How do you hold on to a surface that mixes oily and charged groups? Aromatic rings favor being buried, while the carboxylates beside them need water or a polar partner. That was the problem posed by our target, a type 1 glutamine amidotransferase from Bacteroidia, to a helical minibinder of 73 residues. Nothing here comes from a binding measurement; every structure and outcome was predicted.

The target: MNKQKLRIHCIQHVDFEGIGYIESWAKNNNYELTYSLLYKQEEFPEQIDFDWLIVMGGPMNIYEDDKYPWLTGEKQFIKESINSDKTVLGFCLGSQLIADVLGAKVKRNKDIEIGWFPVNLTDFGKSHKIFQDLNFDNPVFHWHGDTFDIPAKCEHIAYSKACTHQAFIYKGKVIGFQFHLEVTPYSLANMVENGKDELIRSEYVQSQSEITGNSQYINPCNEILTEILNRLSKQSV

The starting binder: MSRRELRERAKRYALRLARLYAELGDAEEALQFEIVAYSGSPMYFNYYLKQALGGENERTREEARRILEELER

This is the structural model for those sequences.
């Protein structure tokens, strides 16, 4: 039973890339969800109106502010939220936006990574109270061609063979994940259906059948995310 | 087809739809397709192409259908 009802604000860039599993987690805890749907040109809330910010993926190159009319304002809002001591989470593009706001470069990764591949916690990650004892033995879901440098202020949390910089944390409450722990059967199906042209075979790109045939990895991903969210919510007392 | 060729194709078709939506006075959808074109992402282009196929305007549905046929060649 929670004494405090968290108010969680979500930035979404595309209809089919929403917060996924996080919606179920928030509803099960009776937390409030609000959204800025940037593809509908929705505005950002005032800082006093939310406790957590979650930034989802999307199609943008984060450095093309002149091409994406919301992008300059989005970066400023993320920076303001971090400076206002909010809990901030980013997934895929969202993590790259957070990294940029914290002063790190975003660039092309050496490998395109699409499908179910493992990540490993760093030594720092293994000892950190948010990530310790989490079971990363199963693959997690990936769909990216870009990566971020770890911001100088941040700690490196996760890596893989395909992508050295898979996750970072800042001040115990600002987290970027290059991969998708929030994946659901719905979001997986939509990404595959719309993105199957991108499934050009290479070392770190799985076929459609390999991706859809391994949906059993969704639940382990969501279990990891549940524990991370629960630990973060205890900090938001 | 190479990833570069896929991206250039997605850009060309997205701009074609952006132009049609602009002609019809649908500034929001025209901007959406320009943004898709800037990304060059086949995934996002395919998503919005499907929205145009199911949309309310006959001209944009016909153009989306023609684009889909061209993609299959």
């Amino acid at each position: 039973m929670n004494k405090q009802k968290l108010r969680i604000h979500c930035i979404q860039h595309v209809d089919f890339e929403g917060i996924g599993y996080i919606e179920s987690w928030a509803k099960n805890n009776n937390y409030e969800l609000t959204y800025s749907l940037l593809y509908k040109q929705e505005e950002f809330p005032e800082q006093i109106d939310f406790d957590w910010l979650i930034v989802m993926g999307g199609p943008m190159n984060i450095y093309e502010d002149d091409k994406y009319p919301w992008l300059t304002g989005e970066k400023q809002f993320i920076k303001e939220s971090i400076n206002s001591d909010k809990t901030v989470l980013g997934f895929c593009l969202g993590s790259q936006l957070i990294a940029d706001v914290l002063g790190a470069k975003v660039k092309r990764n050496k490998d395109i990574e699409i499908g179910w591949f493992p990540v490993n916690l760093t030594d720092f990650g293994k000892s950190h109270k948010i990530f310790q004892d989490l079971n990363f033995d199963n693959p997690v879901f990936h769909w990216h061609g870009d990566t971020f440098d770890i911001p100088a202020k941040c700690e490196h949390i996760a890596y893989s063979k395909a992508c050295t910089h898979q996750a970072f944390i800042y001040k115990g409450k600002v987290i970027g994940f290059q991969f998708h722990l929030e994946v659901t059967p719905y979001s997986l199906a939509n990404m595959v259906e719309n993105g199957k042209d991108e499934l050009i075979r290479s070392e770190y790109v799985q076929s459609q059948s390999e991706i859809t045939g391994n949906s059993q990895y969704i639940n382990p991903c969501n279990e990891i995310l549940t524990e991370i969210l629960n630990r973060l919510s205890k900090q938001s007392v | 087809m190479s990833r570069r060729e896929l991206r250039e194709r997605a850009k060309r078709y997205a701009l074609r739809l952006a132009r049609l939506y602009a002609e019809l006075g649908d500034a929001e959808e025209a901007l959406q397709f320009e943004i898709v074109a800037y990304s060059g992402s086949p995934m996002y282009f395919n998503y919005y192409l499907k929205q145009a196929l199911g949309g309310e305007n006959e001209r944009t549905r016909e153009e989306a259908r023609r684009i889909l046929e061209e993609l299959e060649r």

## Candidate 1

We began with R to V at position 3 and Y to V at position 47. The binder's R3 had packed against target I112 and I200 and hydrogen-bonded to the backbone of E198 and I200. Its Y47 had bonded to target D15 and leaned on F16 and N194.

The variant was annotated as sharply lowering predicted affinity. No reliable pose emerged, perhaps because valine has neither the reach nor the polar groups of the residues it replaced.

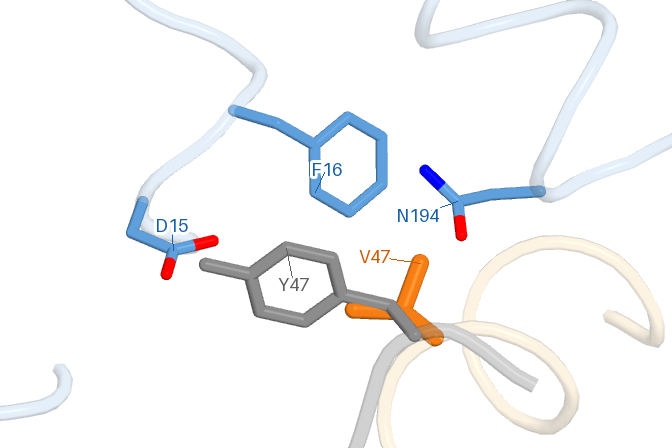
Y to V at position 47 near target D15, F16 and N194, with the old side chain gray, the new one orange and target residues blue. Only one of the repeated predictions is pictured each time, with dashes for its possible hydrogen bonds; the discussion ignores those that don't recur across predictions.

## Candidate 2

Next came R to F at position 3 and Y to F at position 48. R3 had its backbone hydrogen bonds, while Y48 only grazed target V14.

The computed verdict was that binding worsened. F3 lay against target I112, E198 and I200, and F48 against V14. That packing probably failed to repay the hydrogen bonds that arginine had supplied.

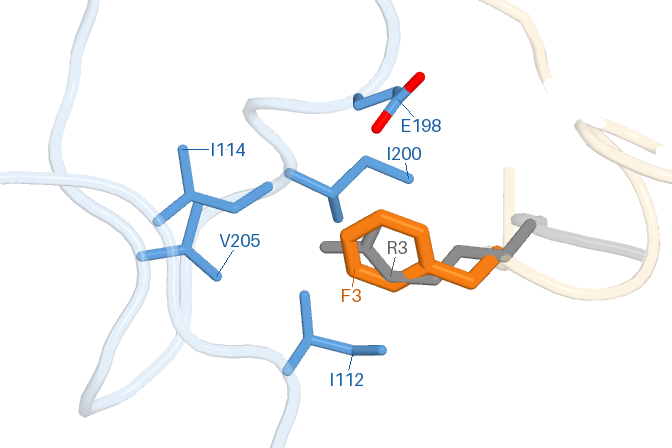
R to F at position 3 near target I112, E198 and I200.

## Candidate 3

Here we had L to Y at position 6 and M to Y at position 43. L6 had touched target D197 and I200, and M43 had nestled among F16, W143, M191, N194 and G195.

As a result, much predicted affinity was lost. The binder found no dependable placement. A rigid ring may not fit where flexible methionine did, though either substitution could have been responsible.

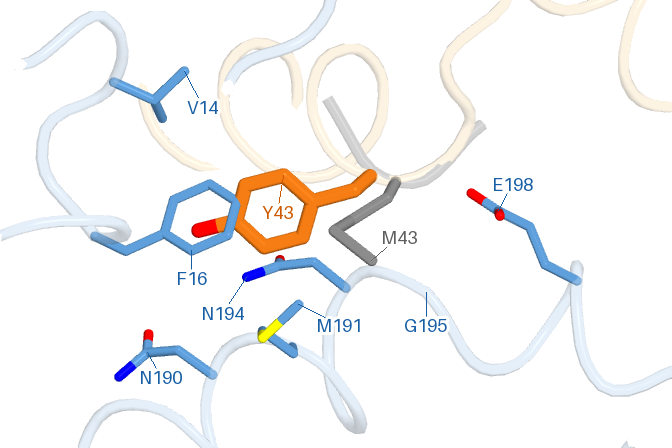
M to Y at position 43, overlaid near target F16, M191 and N194.

## Candidate 4

This candidate paired I to F at position 35 with M to Y at position 43. I35 had rested on target Y68 and W70, and M43 in its pocket beside F16.

Per the model, binding moved far downward, again without a trustworthy pose. The recurring Y43 was a suspect, but it was never tested alone.

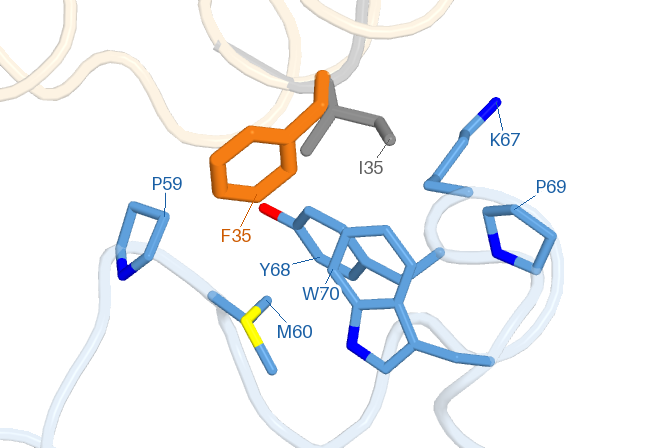
I to F at position 35, overlaid near target Y68 and W70.

## Candidate 5

Then came E to K at position 28 and P to M at position 42. E28 had no consistent target contact, and P42 had packed against target E198.

The variant was annotated as enhancing predicted affinity, and both substitutions were carried forward. K28 lay against target N190, while M42 had no lasting partner. Reversing the charge near target E193 may have helped, although these contacts alone did not explain the gain.

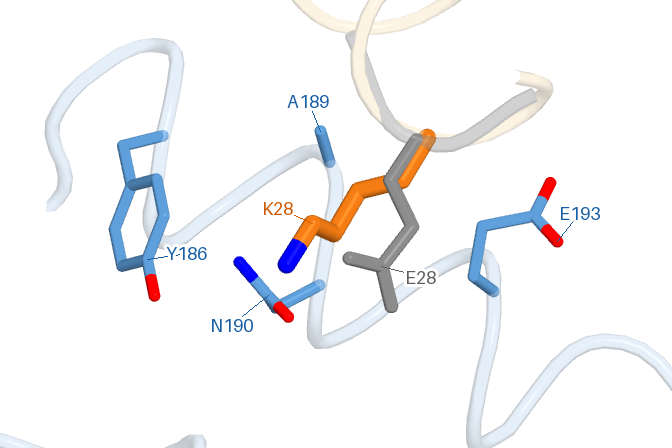
E to K at position 28, overlaid near target N190 and E193.

## Candidate 6

On that background came L to V at position 6 and Q to M at position 32. L6 no longer held the target, and Q32 sat on target P185 and Y186, so the binder had evidently moved since the start.

The computed verdict was improved binding, making this the best design so far. The pose shifted, V6 remained without a partner, and binder E34 gained contact with target T212. M32 kept glutamine's neighbors, and its nonpolar chain plausibly suited their rings better than an amide. The credit, though, belonged to the pair.

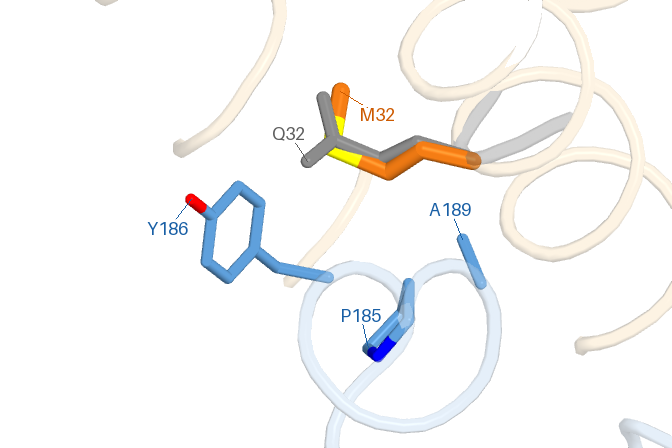
Q to M at position 32 near target P185, Y186 and A189.

## Candidate 7

We turned to K to R at position 28 and L to Y at position 31. K28 now packed against target E193, and L31 against A189, V192 and E193.

With these substitutions, predicted affinity fell steeply. The binder lay differently, with Y31 on target W70 and R28 just brushing target Y39 and K40. Tyrosine may have fitted leucine's compact seat poorly.

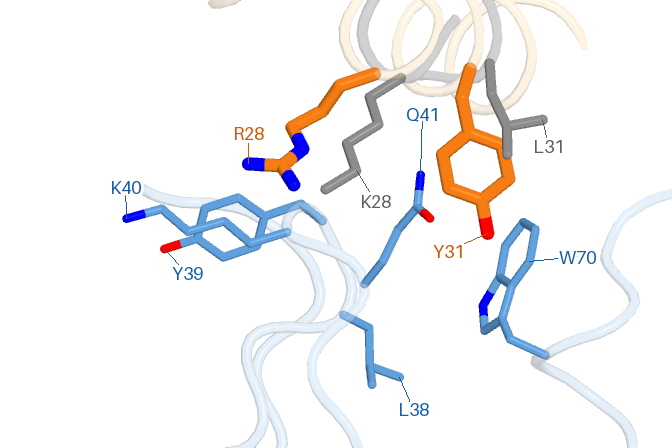
L to Y at position 31 and K to R at position 28, overlaid near target Y39, K40 and W70.

## Candidate 8

Now take E to G at position 34 and V to L at position 36. E34 had touched target T212, and V36 target P185.

Modelled binding dropped far below the best design so far. The pose shifted: L36 met target P59, G34 held nothing, and binder Y38 lost T212. Glycine removes a side chain and tends to loosen helices, which may have compounded the extra bulk at position 36.

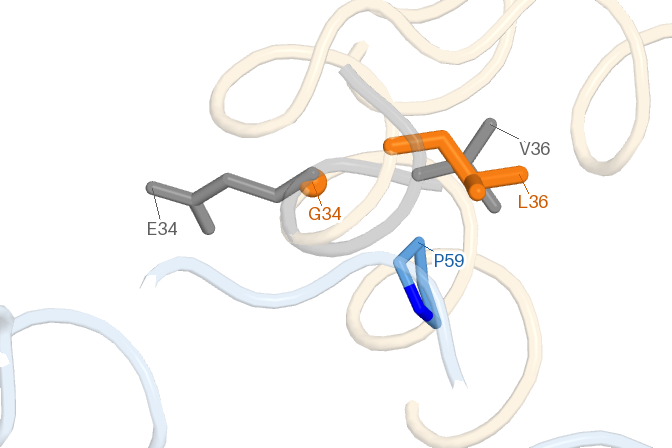
V to L at position 36 and E to G at position 34, overlaid near target P59.

## Candidate 9

This one combined K to S at position 28 with L to M at position 31. Both original residues had touched target E193, with L31 also covering A189 and V192.

The variant was annotated as strongly lowering predicted affinity. In a different pose, S28 hydrogen-bonded to target Q41, and M31 met target Y39, Q41 and W70. Methionine kept the oily character, so leucine's shape, lysine's reach and charge, or both seemed to matter.

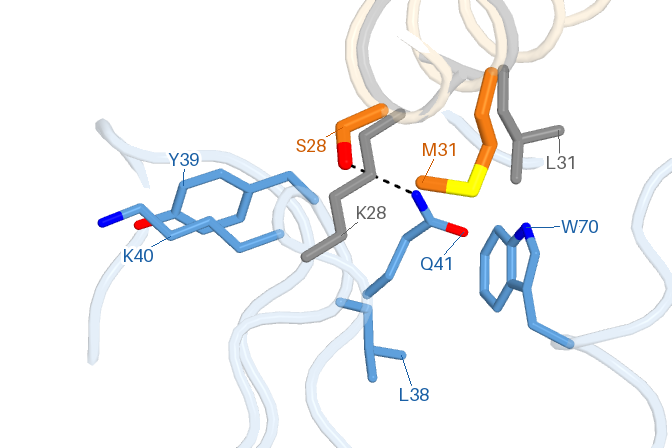
L to M at position 31 and K to S at position 28, overlaid near target Y39, Q41 and W70.

## Candidate 10

Next were A to H at position 27 and I to H at position 35. A27 had only skimmed target E193, whereas I35 sat among P185, L188, A189 and T212.

The computed verdict was much worse binding, with no convincing pose. A polar imidazole probably suited that largely nonpolar hollow badly, although H27 could also have interfered.

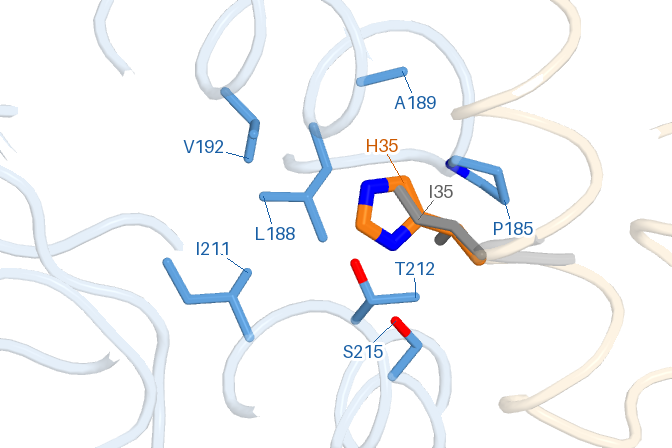
I to H at position 35, overlaid near target P185, L188, A189 and T212.

## Candidate 11

Here the substitutions were S to R at position 41 and Y to M at position 44. S41, in a binder loop, had hydrogen-bonded to target N219. Y44 had bonded to N222 and packed against T184, P185 and I218.

As a result, a great deal of predicted affinity was lost, and the placement became uncertain. Methionine lacks tyrosine's hydroxyl and arginine is far longer than serine, so both asparagine contacts were plausibly disrupted.

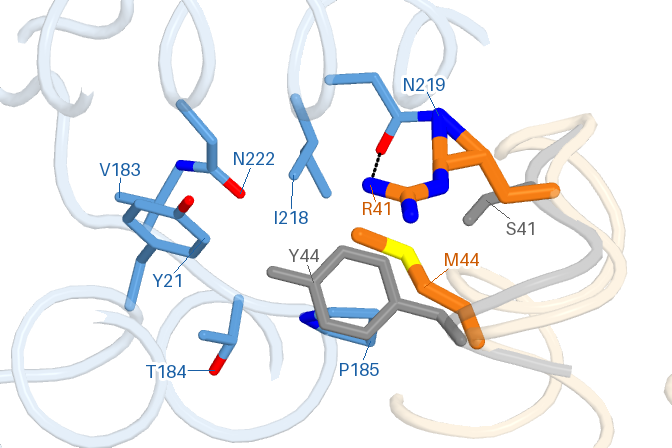
Y to M at position 44 and S to R at position 41 near target P185, I218, N219 and N222.

## Candidate 12

Consider L to R at position 31 and Y to R at position 38. L31 had occupied its seat by target V192. Y38 had covered target T212 and G213, with a backbone-to-backbone hydrogen bond to Q216.

Per the model, binding moved sharply downward. The binder settled elsewhere, R31 on target P69 and R38 forming a salt bridge with E64, close to the like-charged K67. The former packing surfaces probably accommodated these charges poorly.

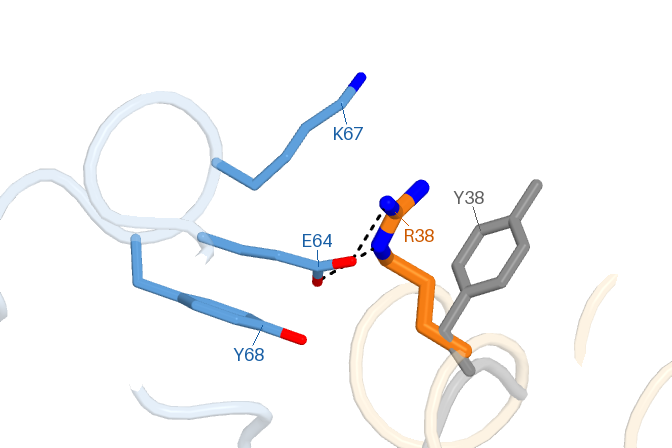
Y to R at position 38, overlaid near target E64, K67 and Y68.

## Candidate 13

Then came M to Y at position 32 and I to Y at position 35. Both had packed against target P185, with M32 also reaching Y186 and I35 reaching L188, A189 and T212.

The variant was annotated as greatly lowering predicted affinity, and no pose was credible. Two rings on neighboring helical turns may have crowded this close fit.

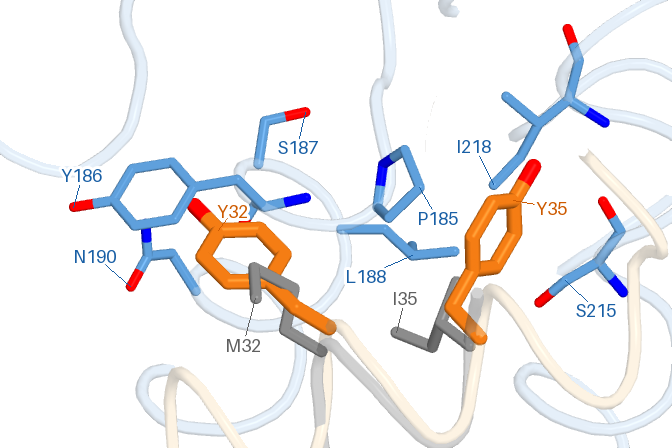
I to Y at position 35 and M to Y at position 32, overlaid near target P185, Y186 and L188.

## Candidate 14

This candidate joined L to Y at position 31 with S to R at position 39. L31 had lain on target A189, V192 and E193, and S39 against S215.

The computed verdict was far weaker binding. In another pose, Y31 again found target W70, while R39 bonded to the backbone of G58 and M60 and packed on P59. Every replacement of L31 had accompanied relocation, suggesting that leucine helped fix the binder's position.

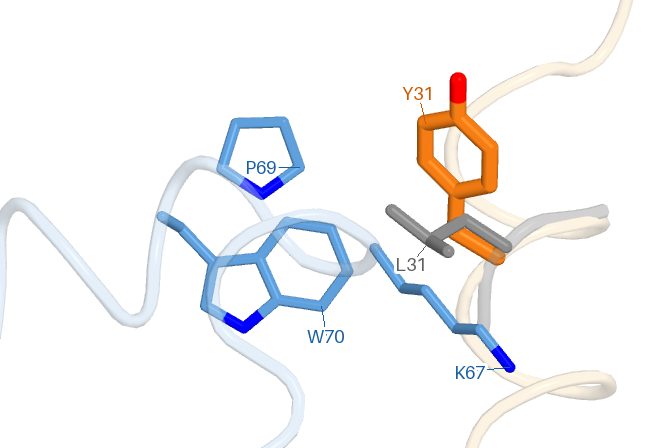
L to Y at position 31, overlaid near target K67, P69 and W70.

## Candidate 15

Here we had M to R at position 32 and S to T at position 39. M32 had covered target P185 and Y186, and S39 had touched S215.

With this pair, predicted affinity fell a long way. R32 lay on target Y186 and A189, no longer on P185, and T39 made only glancing contacts. Binder L31 lost target E193, and binder E34 lost T212. Added charge and branching may have pried the helix out of its close fit.

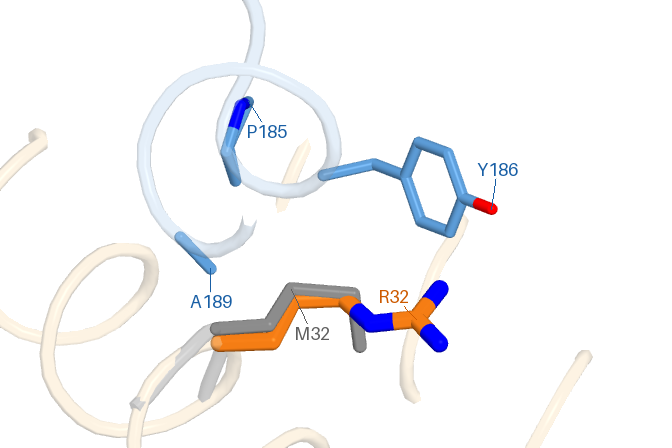
M to R at position 32 near target P185, Y186 and A189.

## What the target asks for

The best design overall was candidate 6, carrying V6, K28, M32 and M42. It had a confidently modelled interface and was predicted to bind far better than the start.

Its sequence: MSRREVRERAKRYALRLARLYAELGDAKEALMFEIVAYSGSMMYFNYYLKQALGGENERTREEARRILEELER

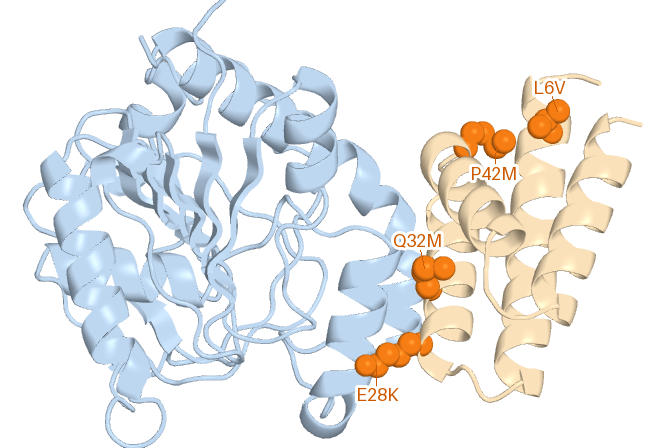
The final complex, with the target pale blue, the binder pale orange and side chains that differ from the start as orange spheres.

The predictions favored laying the binder's second helix across the target's helical surface around P185, A189 and T212. The core used aliphatic side chains: L31 by target V192, M32 on P185 and Y186, I35 by L188, and V36 on P185. Around it, binder K28 met target E193, E34 and Y38 covered T212, and small S39 fitted against S215. Binder S41 and Y44 hydrogen-bonded to target N219 and N222, while Y48 packed on P185 and Y186 and bonded to the latter's backbone.

Because substitutions came in pairs, these preferences remain inferences. The predictions argued against rings or charges in the aliphatic core, glycine at position 34, larger residues at 39 and 41, and giving up the tyrosines at 38 and 44. They favored a snug nonpolar center with polar partners at its rim.